# A nanobody against the helix end and loops of a grass GDSL esterase/lipase

Where a helix gives way to a loop, a protein exposes backbone polar groups alongside hydrophobic side chains. A binder has to cover the greasy parts while compensating the polar ones for the water they lose. That is the problem at this site on a GDSL esterase/lipase from Poaceae, and the binder is a nanobody.

Target sequence: MDLLFSDSDGFMQNLYNINVRKVILMGLPPVGCAPHFLEEYGSQSGECIDYINNVVIEFNYALRHMSNEFINQHPDSMISYCDTFEGSVDILNNRERYGFVTTTDACCGLGKYGGLIMCVLPQMACGDASTHVWWDEFHPTDAVNRILADNVWSGQHTKMCYPLDLQQMVKLKL

Starting nanobody: EVQLVESGGGLVQAGGSLRLSCVASGITISNNRIAWYRQPPGNERDWVATINSDKTGYADSVKGRFTVSRDNAKNTLYLQMNSLEPEDTATYYCWDYYNNIWGQGTLVTVSS

Folding the sequences together gives this model.
């Protein structure tokens, strides 16, 4: 946590030093819902791993706080925090609305949730990746990434970025 | 309810001065990041100046001519505009960064 936090603060300062003034800062997703962690922690019915997600939530809180401190020191900067955690939870909690069959099973991989052994042969993947939230043990499908990208752009499915989405941010000239 | 109300716009000759006001309600301006933006006719909104607590920042086009300040007792932000040029003609808005709330704007016209 401290090392990652320190690296993130230095990264934003480096961007500022090369005249970057508009930043979209993406929080971490609910990693404890990924098939790898469901397998590793023995999730019985596909429940996300709270221990992992609580660590992610604490990291995201620190990241957002650091970004607020940064913009306080740099009046010519604009940073939107995109709450990927909550945007992903919206998908996981509303799978039918988004057209997903499963929120727990990887399209490609072996094990109860497809998260025990990594995707070795793409030919052994599920028949339609767009029905799955997870492509493999760690990675969301293109279908999920498109939904998240729509939210970053305009909050099409749910408001995810604060204070501005990307569409609003690009309209403001610095 | 957060509201920002700009005033003080008008017609002024090049080289003149104006002072704009932005009165806030529903927030305390000393605890917030408030910015001035301007929208020239037919263009996008351009950043002018920002105040965060004690930090201020200015766009290059206005540095040395414009000054942002506040009066915490009146919960009011000011933009002092000196040495006005025709290129400064725009509708001026104040913006509450954290709440993403804009005022309705005040028109400044700088004539040659």
């Amino acid at each position: 946590m401290d090392l990652l936090f320190s690296d993130s603060d230095g990264f934003m300062q480096n961007l500022y030093n090369i005249n970057v003034r508009k930043v979209i800062l993406m929080g971490l997703p609910p990693v404890g819902c990924a098939p790898h962690f469901l397998e590793e922690y023995g999730s019985q019915s596909g429940e996300c791993i709270d221990y992992i997600n609580n660590v992610v939530i604490e990291f995201n809180y620190a990241l957002r706080h650091m970004s607020n401190e940064f913009i306080n020191q740099h009046p010519d900067s604009m940073i939107s925090y995109c709450d990927t955690f909550e945007g992903s939870v919206d998908i996981l909690n509303n799978r039918e609305r988004y057209g997903f069959v499963t929120t727990t099973d990887a399209c490609c991989g072996l094990g109860k949730y497809g998260g025990l052994i990594m995707c070795v042969l793409p030919q052994m993947a599920c028949g339609d990746a767009s029905t799955h939230v997870w492509w493999d043990e760690f990675h969301p499908t293109d279908a999920v990434n498109r939904i998240l990208a729509d939210n970053v752009w305009s909050g099409q499915h749910t408001k995810m970025c604060y204070p501005l989405d990307l569409q609003q941010m690009v309209k403001l000239k610095l | 309810e957060v509201q920002l109300v700009e005033s003080g716009g008008g017609l002024v000759q090049a080289g003149g001065s104006l002072r704009l006001s932005c009165v806030a309600s529903g927030i305390t301006i000393s605890n917030n990041r408030i910015a001035w933006y301007r929208q020239p006719p037919g263009n996008e909104r351009d950043w002018v100046a920002t105040i965060n607590s004690d930090k201020t920042g200015y766009a290059d086009s206005v540095k040395g001519r414009f000054t942002v300040s506040r009066d915490n007792a009146k919960n009011t932000l000011y933009l002092q505009m000196n040495s006005l040029e025709p290129e400064d003609t725009a509708t001026y808005y104040c913006w509450d960064y954290y709440n993403n709330i804009w005022g309705q704007g005040t028109l400044v016209t700088v004539s040659s």

All structures and outcomes here are predicted by computation, and none has been checked by experiment. Numbering runs sequentially along each chain, without an antibody scheme. Each trial modifies the parent, the best design so far.

## CDR1, CDR2 and the end of the helix

The first trial is R33H/Y98T. In the binder's CDR1, Arg33 hydrogen-bonds to the backbone of target Ile71, His74, Pro75 and Ser77, while Tyr98 in CDR3 rests against target Ile71 and hydrogen-bonds to target Asn72. With this pair, predicted binding suffers. The variant cannot be placed reliably, so its contacts are unknown. Histidine is probably too short to stand in for arginine, but losing the tyrosine may matter too.

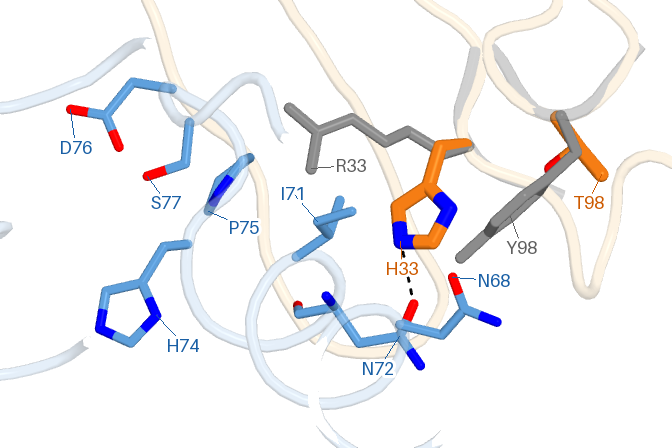
R33H/Y98T beside target Ile71, Asn72, His74, Pro75 and Ser77, with old side chains gray, new ones orange and target residues blue. In every panel, a dashed line is a polar contact in that particular model; the text follows the consensus of the predictions, so the two can differ.

Next is N52V in CDR2, where the binder's Asn52 hydrogen-bonds to the backbone of target Ile71 and leans on target Asn72. Binding with N52V is predicted to improve, and the variant becomes the parent. Valine gives up the hydrogen bond but touches target Asn72 and Pro75, and binder Arg33 now also lies against target Ile71. A compact nonpolar group beside the proline ring seems worth more than that bond.

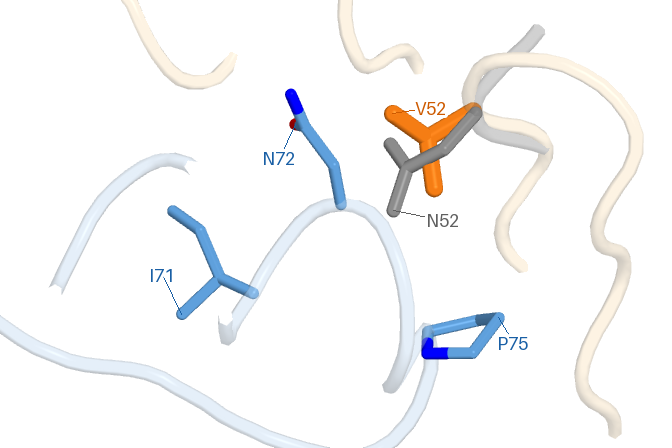
N52V with target Ile71, Asn72 and Pro75.

K55R/T56A alters the binder's Lys55, which lies along target Gln73 and Pro75, and its Thr56, which only grazes that proline. Once both replacements are made, binding is expected to decrease relative to the parent. Arginine and alanine touch the same residues as their predecessors, so the contacts do not explain the loss.

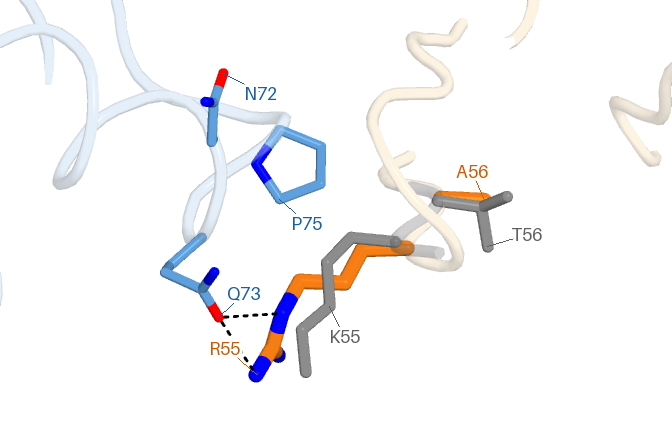
K55R/T56A near target Asn72, Gln73 and Pro75.

R33F/S53V replaces the binder's Arg33, with its backbone hydrogen bonds, and its Ser53, which just reaches target Asn72. Here predicted binding suffers badly, and no dependable complex emerges. A phenyl ring cannot donate hydrogen bonds to backbone carbonyls, which is the likeliest cause, although the valine's effect cannot be separated.

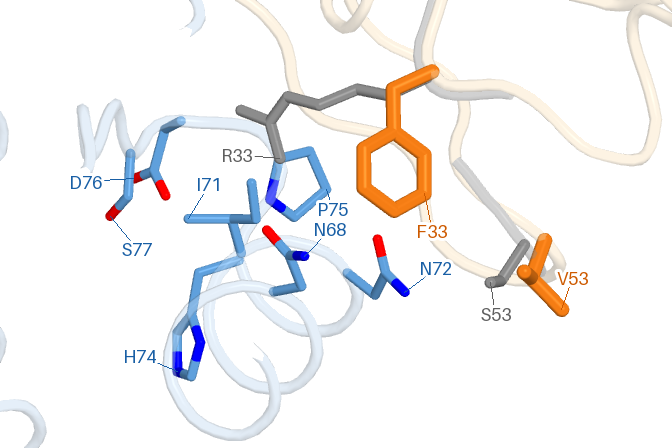
R33F/S53V laid onto the parent's pose, with target Ile71, Asn72, His74, Pro75 and Ser77.

## CDR3 and the target strand

Y97F removes a hydroxyl from the binder's Tyr97, which sits against target Ile71 and Pro163 and hydrogen-bonds to the backbone of target Ile79. Modelled binding with Y97F worsens. The ring keeps its packing, so the missing bond to the strand is the probable cost in this parent.

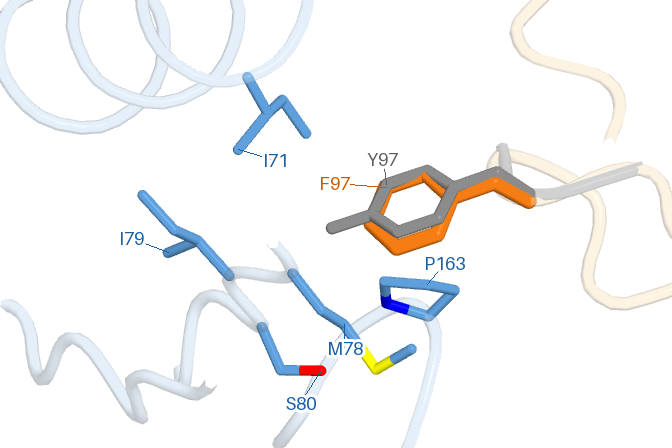
Y97F among target Ile71, Met78, Ile79 and Pro163.

T56S/Y97R changes the same tyrosine along with binder Thr56, at the fringe of target Pro75. For this variant, binding is expected to fall far below the parent's. Its position on the target is uncertain. Putting a flexible, charged side chain on a hydrophobic patch plausibly does more harm than trimming a peripheral threonine, though neither is tested alone.

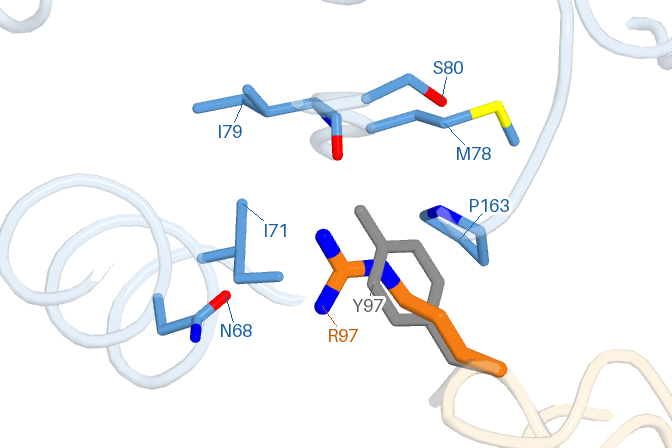
Y97R laid onto the parent's pose, with target Ile71, Met78, Ile79 and Pro163.

## Around the target's proline loop

In T50I/S53V, the binder's Thr50 starts out touching target Pro75 and hydrogen-bonding to its backbone, while its Ser53 skims target Asn72. With these replacements, computed binding suffers greatly, and the model settles on no convincing arrangement. Isoleucine may crowd the proline, but S53V has now appeared in both of its trials alongside a large loss and could share the blame.

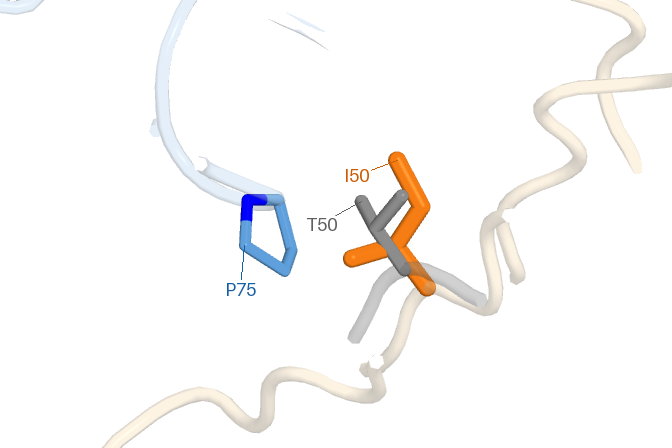
T50I next to target Pro75.

G57S adds a side chain to binder Gly57, which hardly reaches target Pro75. Binding with G57S is predicted to worsen. The serine meets target Pro75 and Asp76, but binder Arg33 loses its packing against target Ile71. The new contact may nudge the loop into a position that suits arginine less well.

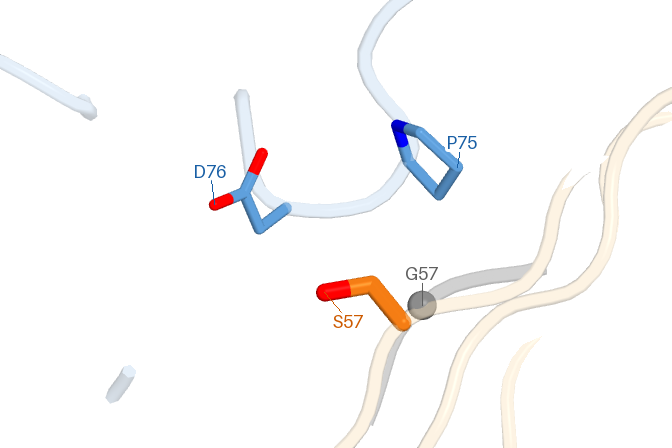
G57S with target Pro75 and Asp76.

R33K/G57S repeats that replacement and also changes binder Arg33, which in the parent bonds to the loop backbone and touches target Ile71 and Pro75. Once the two are combined, binding is expected to increase, and both are carried forward with N52V. Lysine keeps the arginine's partners, and serine again meets target Pro75 and Asp76.

The binder's framework contacts shift as well. Its Tyr37 gains a hydrogen bond to the backbone of target Lys173, and its Asp46 forms a salt bridge with that lysine, while its Arg45 and Trp47 lose their backbone bonds to it. Binder Thr50 also loses its hydrogen bond. Since G57S alone is unfavorable, lysine makes the difference in this setting, perhaps because its compact ammonium group fits better when the serine is present.

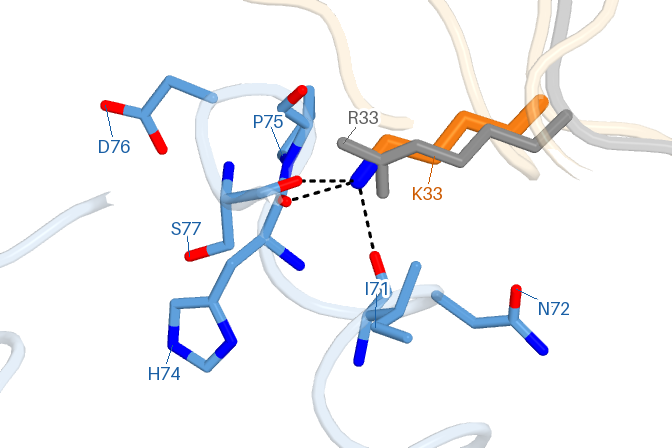
R33K with target Ile71, His74, Pro75 and Ser77.

## The CDR3 aromatics and the neighboring loops

S53E/Y97F changes binder Ser53, marginally in touch with target Asn72, and binder Tyr97, which now contacts target Ile71, Met78 and Pro163 and still bonds to the backbone of target Ile79. With this pair, predicted binding improves, giving a new parent. Phenylalanine keeps the packing without the hydrogen bond, and glutamate stays at the periphery. The contacts do not explain the gain. Because Y97F alone hurts an earlier parent, either the glutamate or the altered surroundings may be responsible.

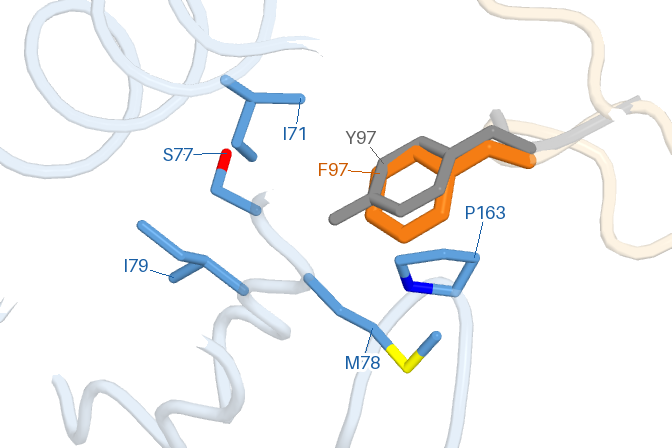
Y97F beside target Ile71, Met78, Ile79 and Pro163.

F97Y/Y98L acts on binder Phe97, on that same hydrophobic patch, and binder Tyr98, which now hydrogen-bonds to target Asn72 and the backbone of target Asn68. Computed binding with F97Y/Y98L worsens. The restored tyrosine regains its bond to target Ile79, but leucine merely brushes target Pro163. Losing the bonds to the helix probably outweighs anything recovered at the strand.

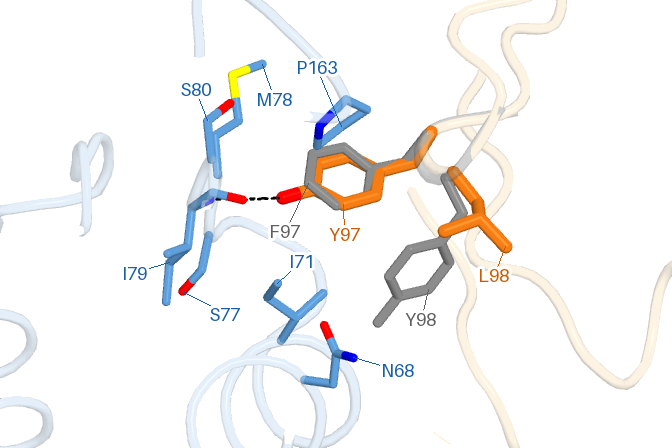
F97Y/Y98L with target Asn68, Ile71, Met78, Ile79 and Pro163.

K33W/F97V replaces the binder's Lys33, bonded to the loop backbone, and its Phe97, lying over target Ile71, Met78 and Pro163. In this variant, binding is expected to drop sharply relative to the parent, and no trustworthy pose is found. Tryptophan is bulky and uncharged, and valine covers less surface than a ring, so either could be at fault.

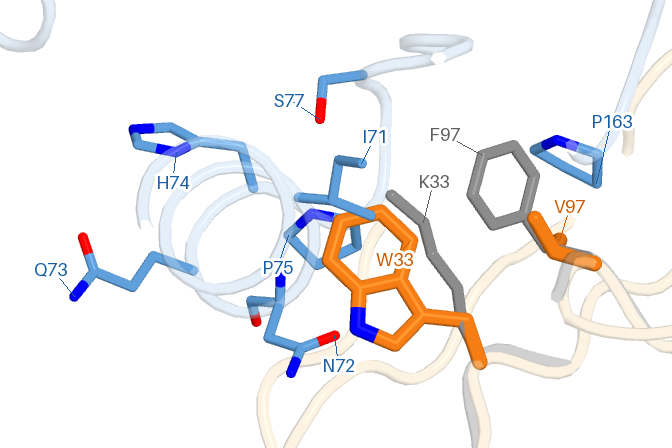
K33W/F97V laid onto the parent's pose, with target Ile71, His74, Pro75, Ser77 and Pro163.

Y98T alters only binder Tyr98, the hydrogen-bond partner of target Asn68 and Asn72. With this single replacement, predicted binding suffers severely. Threonine makes only a glancing contact with target Pro163. It still carries a hydroxyl, but apparently that group needs the length of the aromatic ring to reach the helix.

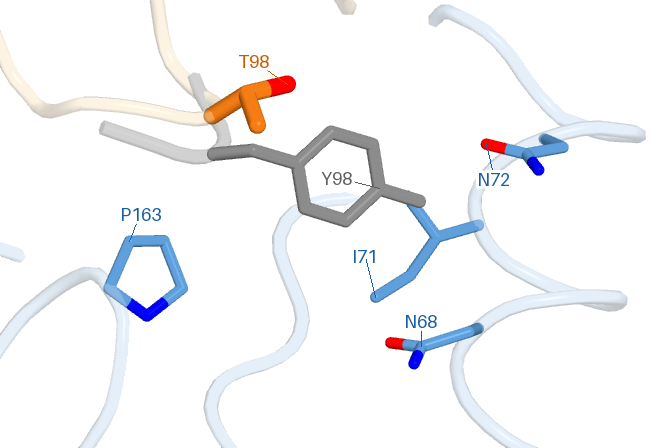
Y98T with target Asn68, Ile71, Asn72 and Pro163.

K33Y/N100K changes the binder's backbone-bonding Lys33 and its Asn100, which rests on target Leu164. Modelled binding with this pair worsens greatly, and the complex is too uncertain to read contacts from. Tyrosine probably cannot engage a cluster of carbonyls as an ammonium group does, and a new charge beside leucine may add to the cost.

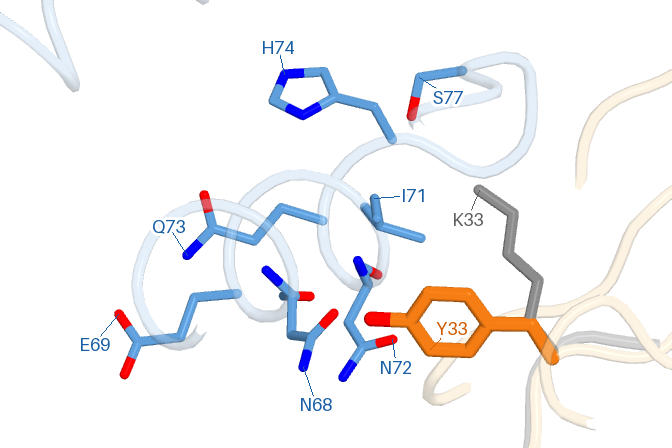
K33Y laid onto the parent's pose, with target Ile71, Asn72, His74 and Ser77.

K33R/T50M returns that same Lys33 to arginine and lengthens binder Thr50, which lies against target Pro75. Once these replacements are in place, binding is expected to decrease steeply, again without a reliable placement. Arginine is accommodated in earlier parents, so suspicion falls on the bulk of methionine. However, arginine has also fared poorly alongside binder Ser57, and both replacements may contribute.

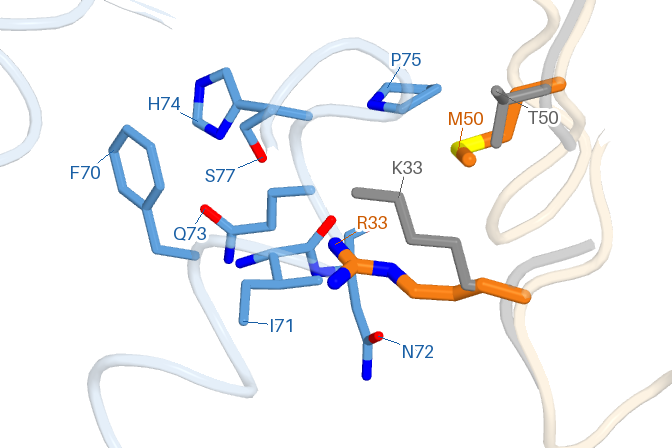
K33R/T50M laid onto the parent's pose, with target Ile71, His74, Pro75 and Ser77.

## The whole interface

The best design carries R33K/N52V/S53E/G57S/Y97F. Its interface is modelled with confidence, and it is predicted to bind far better than the starting nanobody.

Final sequence: EVQLVESGGGLVQAGGSLRLSCVASGITISNNKIAWYRQPPGNERDWVATIVEDKTSYADSVKGRFTVSRDNAKNTLYLQMNSLEPEDTATYYCWDFYNNIWGQGTLVTVSS

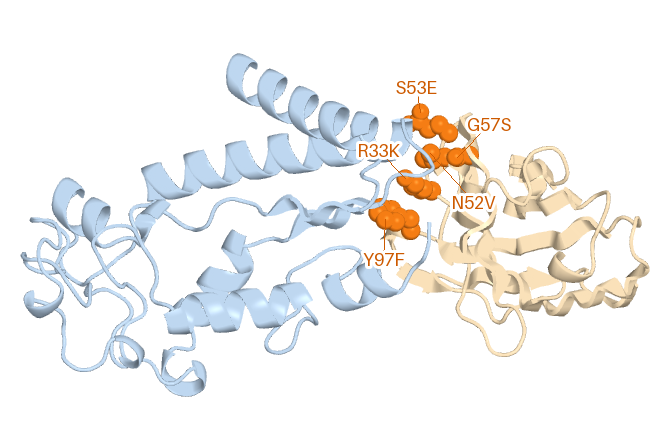
The final complex, with the target pale blue, the binder pale orange and side chains that differ from the start as orange spheres.

The predictions favor a long, positively charged hydrogen-bond donor at binder position 33, facing the backbone of target Ile71, His74, Pro75 and Ser77. Around the target's proline they favor compact binder residues: Thr50, Val52 and Ser57, with the serine favored only in the company of Lys33. In CDR3, they favor a tyrosine at 98 to reach target Asn68 and Asn72, and an aromatic ring at 97 over target Ile71, Met78 and Pro163. The best design has Phe97 together with Glu53, and their separate contributions are unresolved.

The binder's Tyr37, Asp46, Trp47, Trp95 and Trp102 complete the modelled interface around target Leu172, Lys173 and Leu174, although no trial varies them. The replacements to avoid are shorter side chains at binder position 98 and, on the evidence of paired replacements only, rings at 33, larger hydrophobic residues at 50, valine at 53 and nonaromatic residues at 97.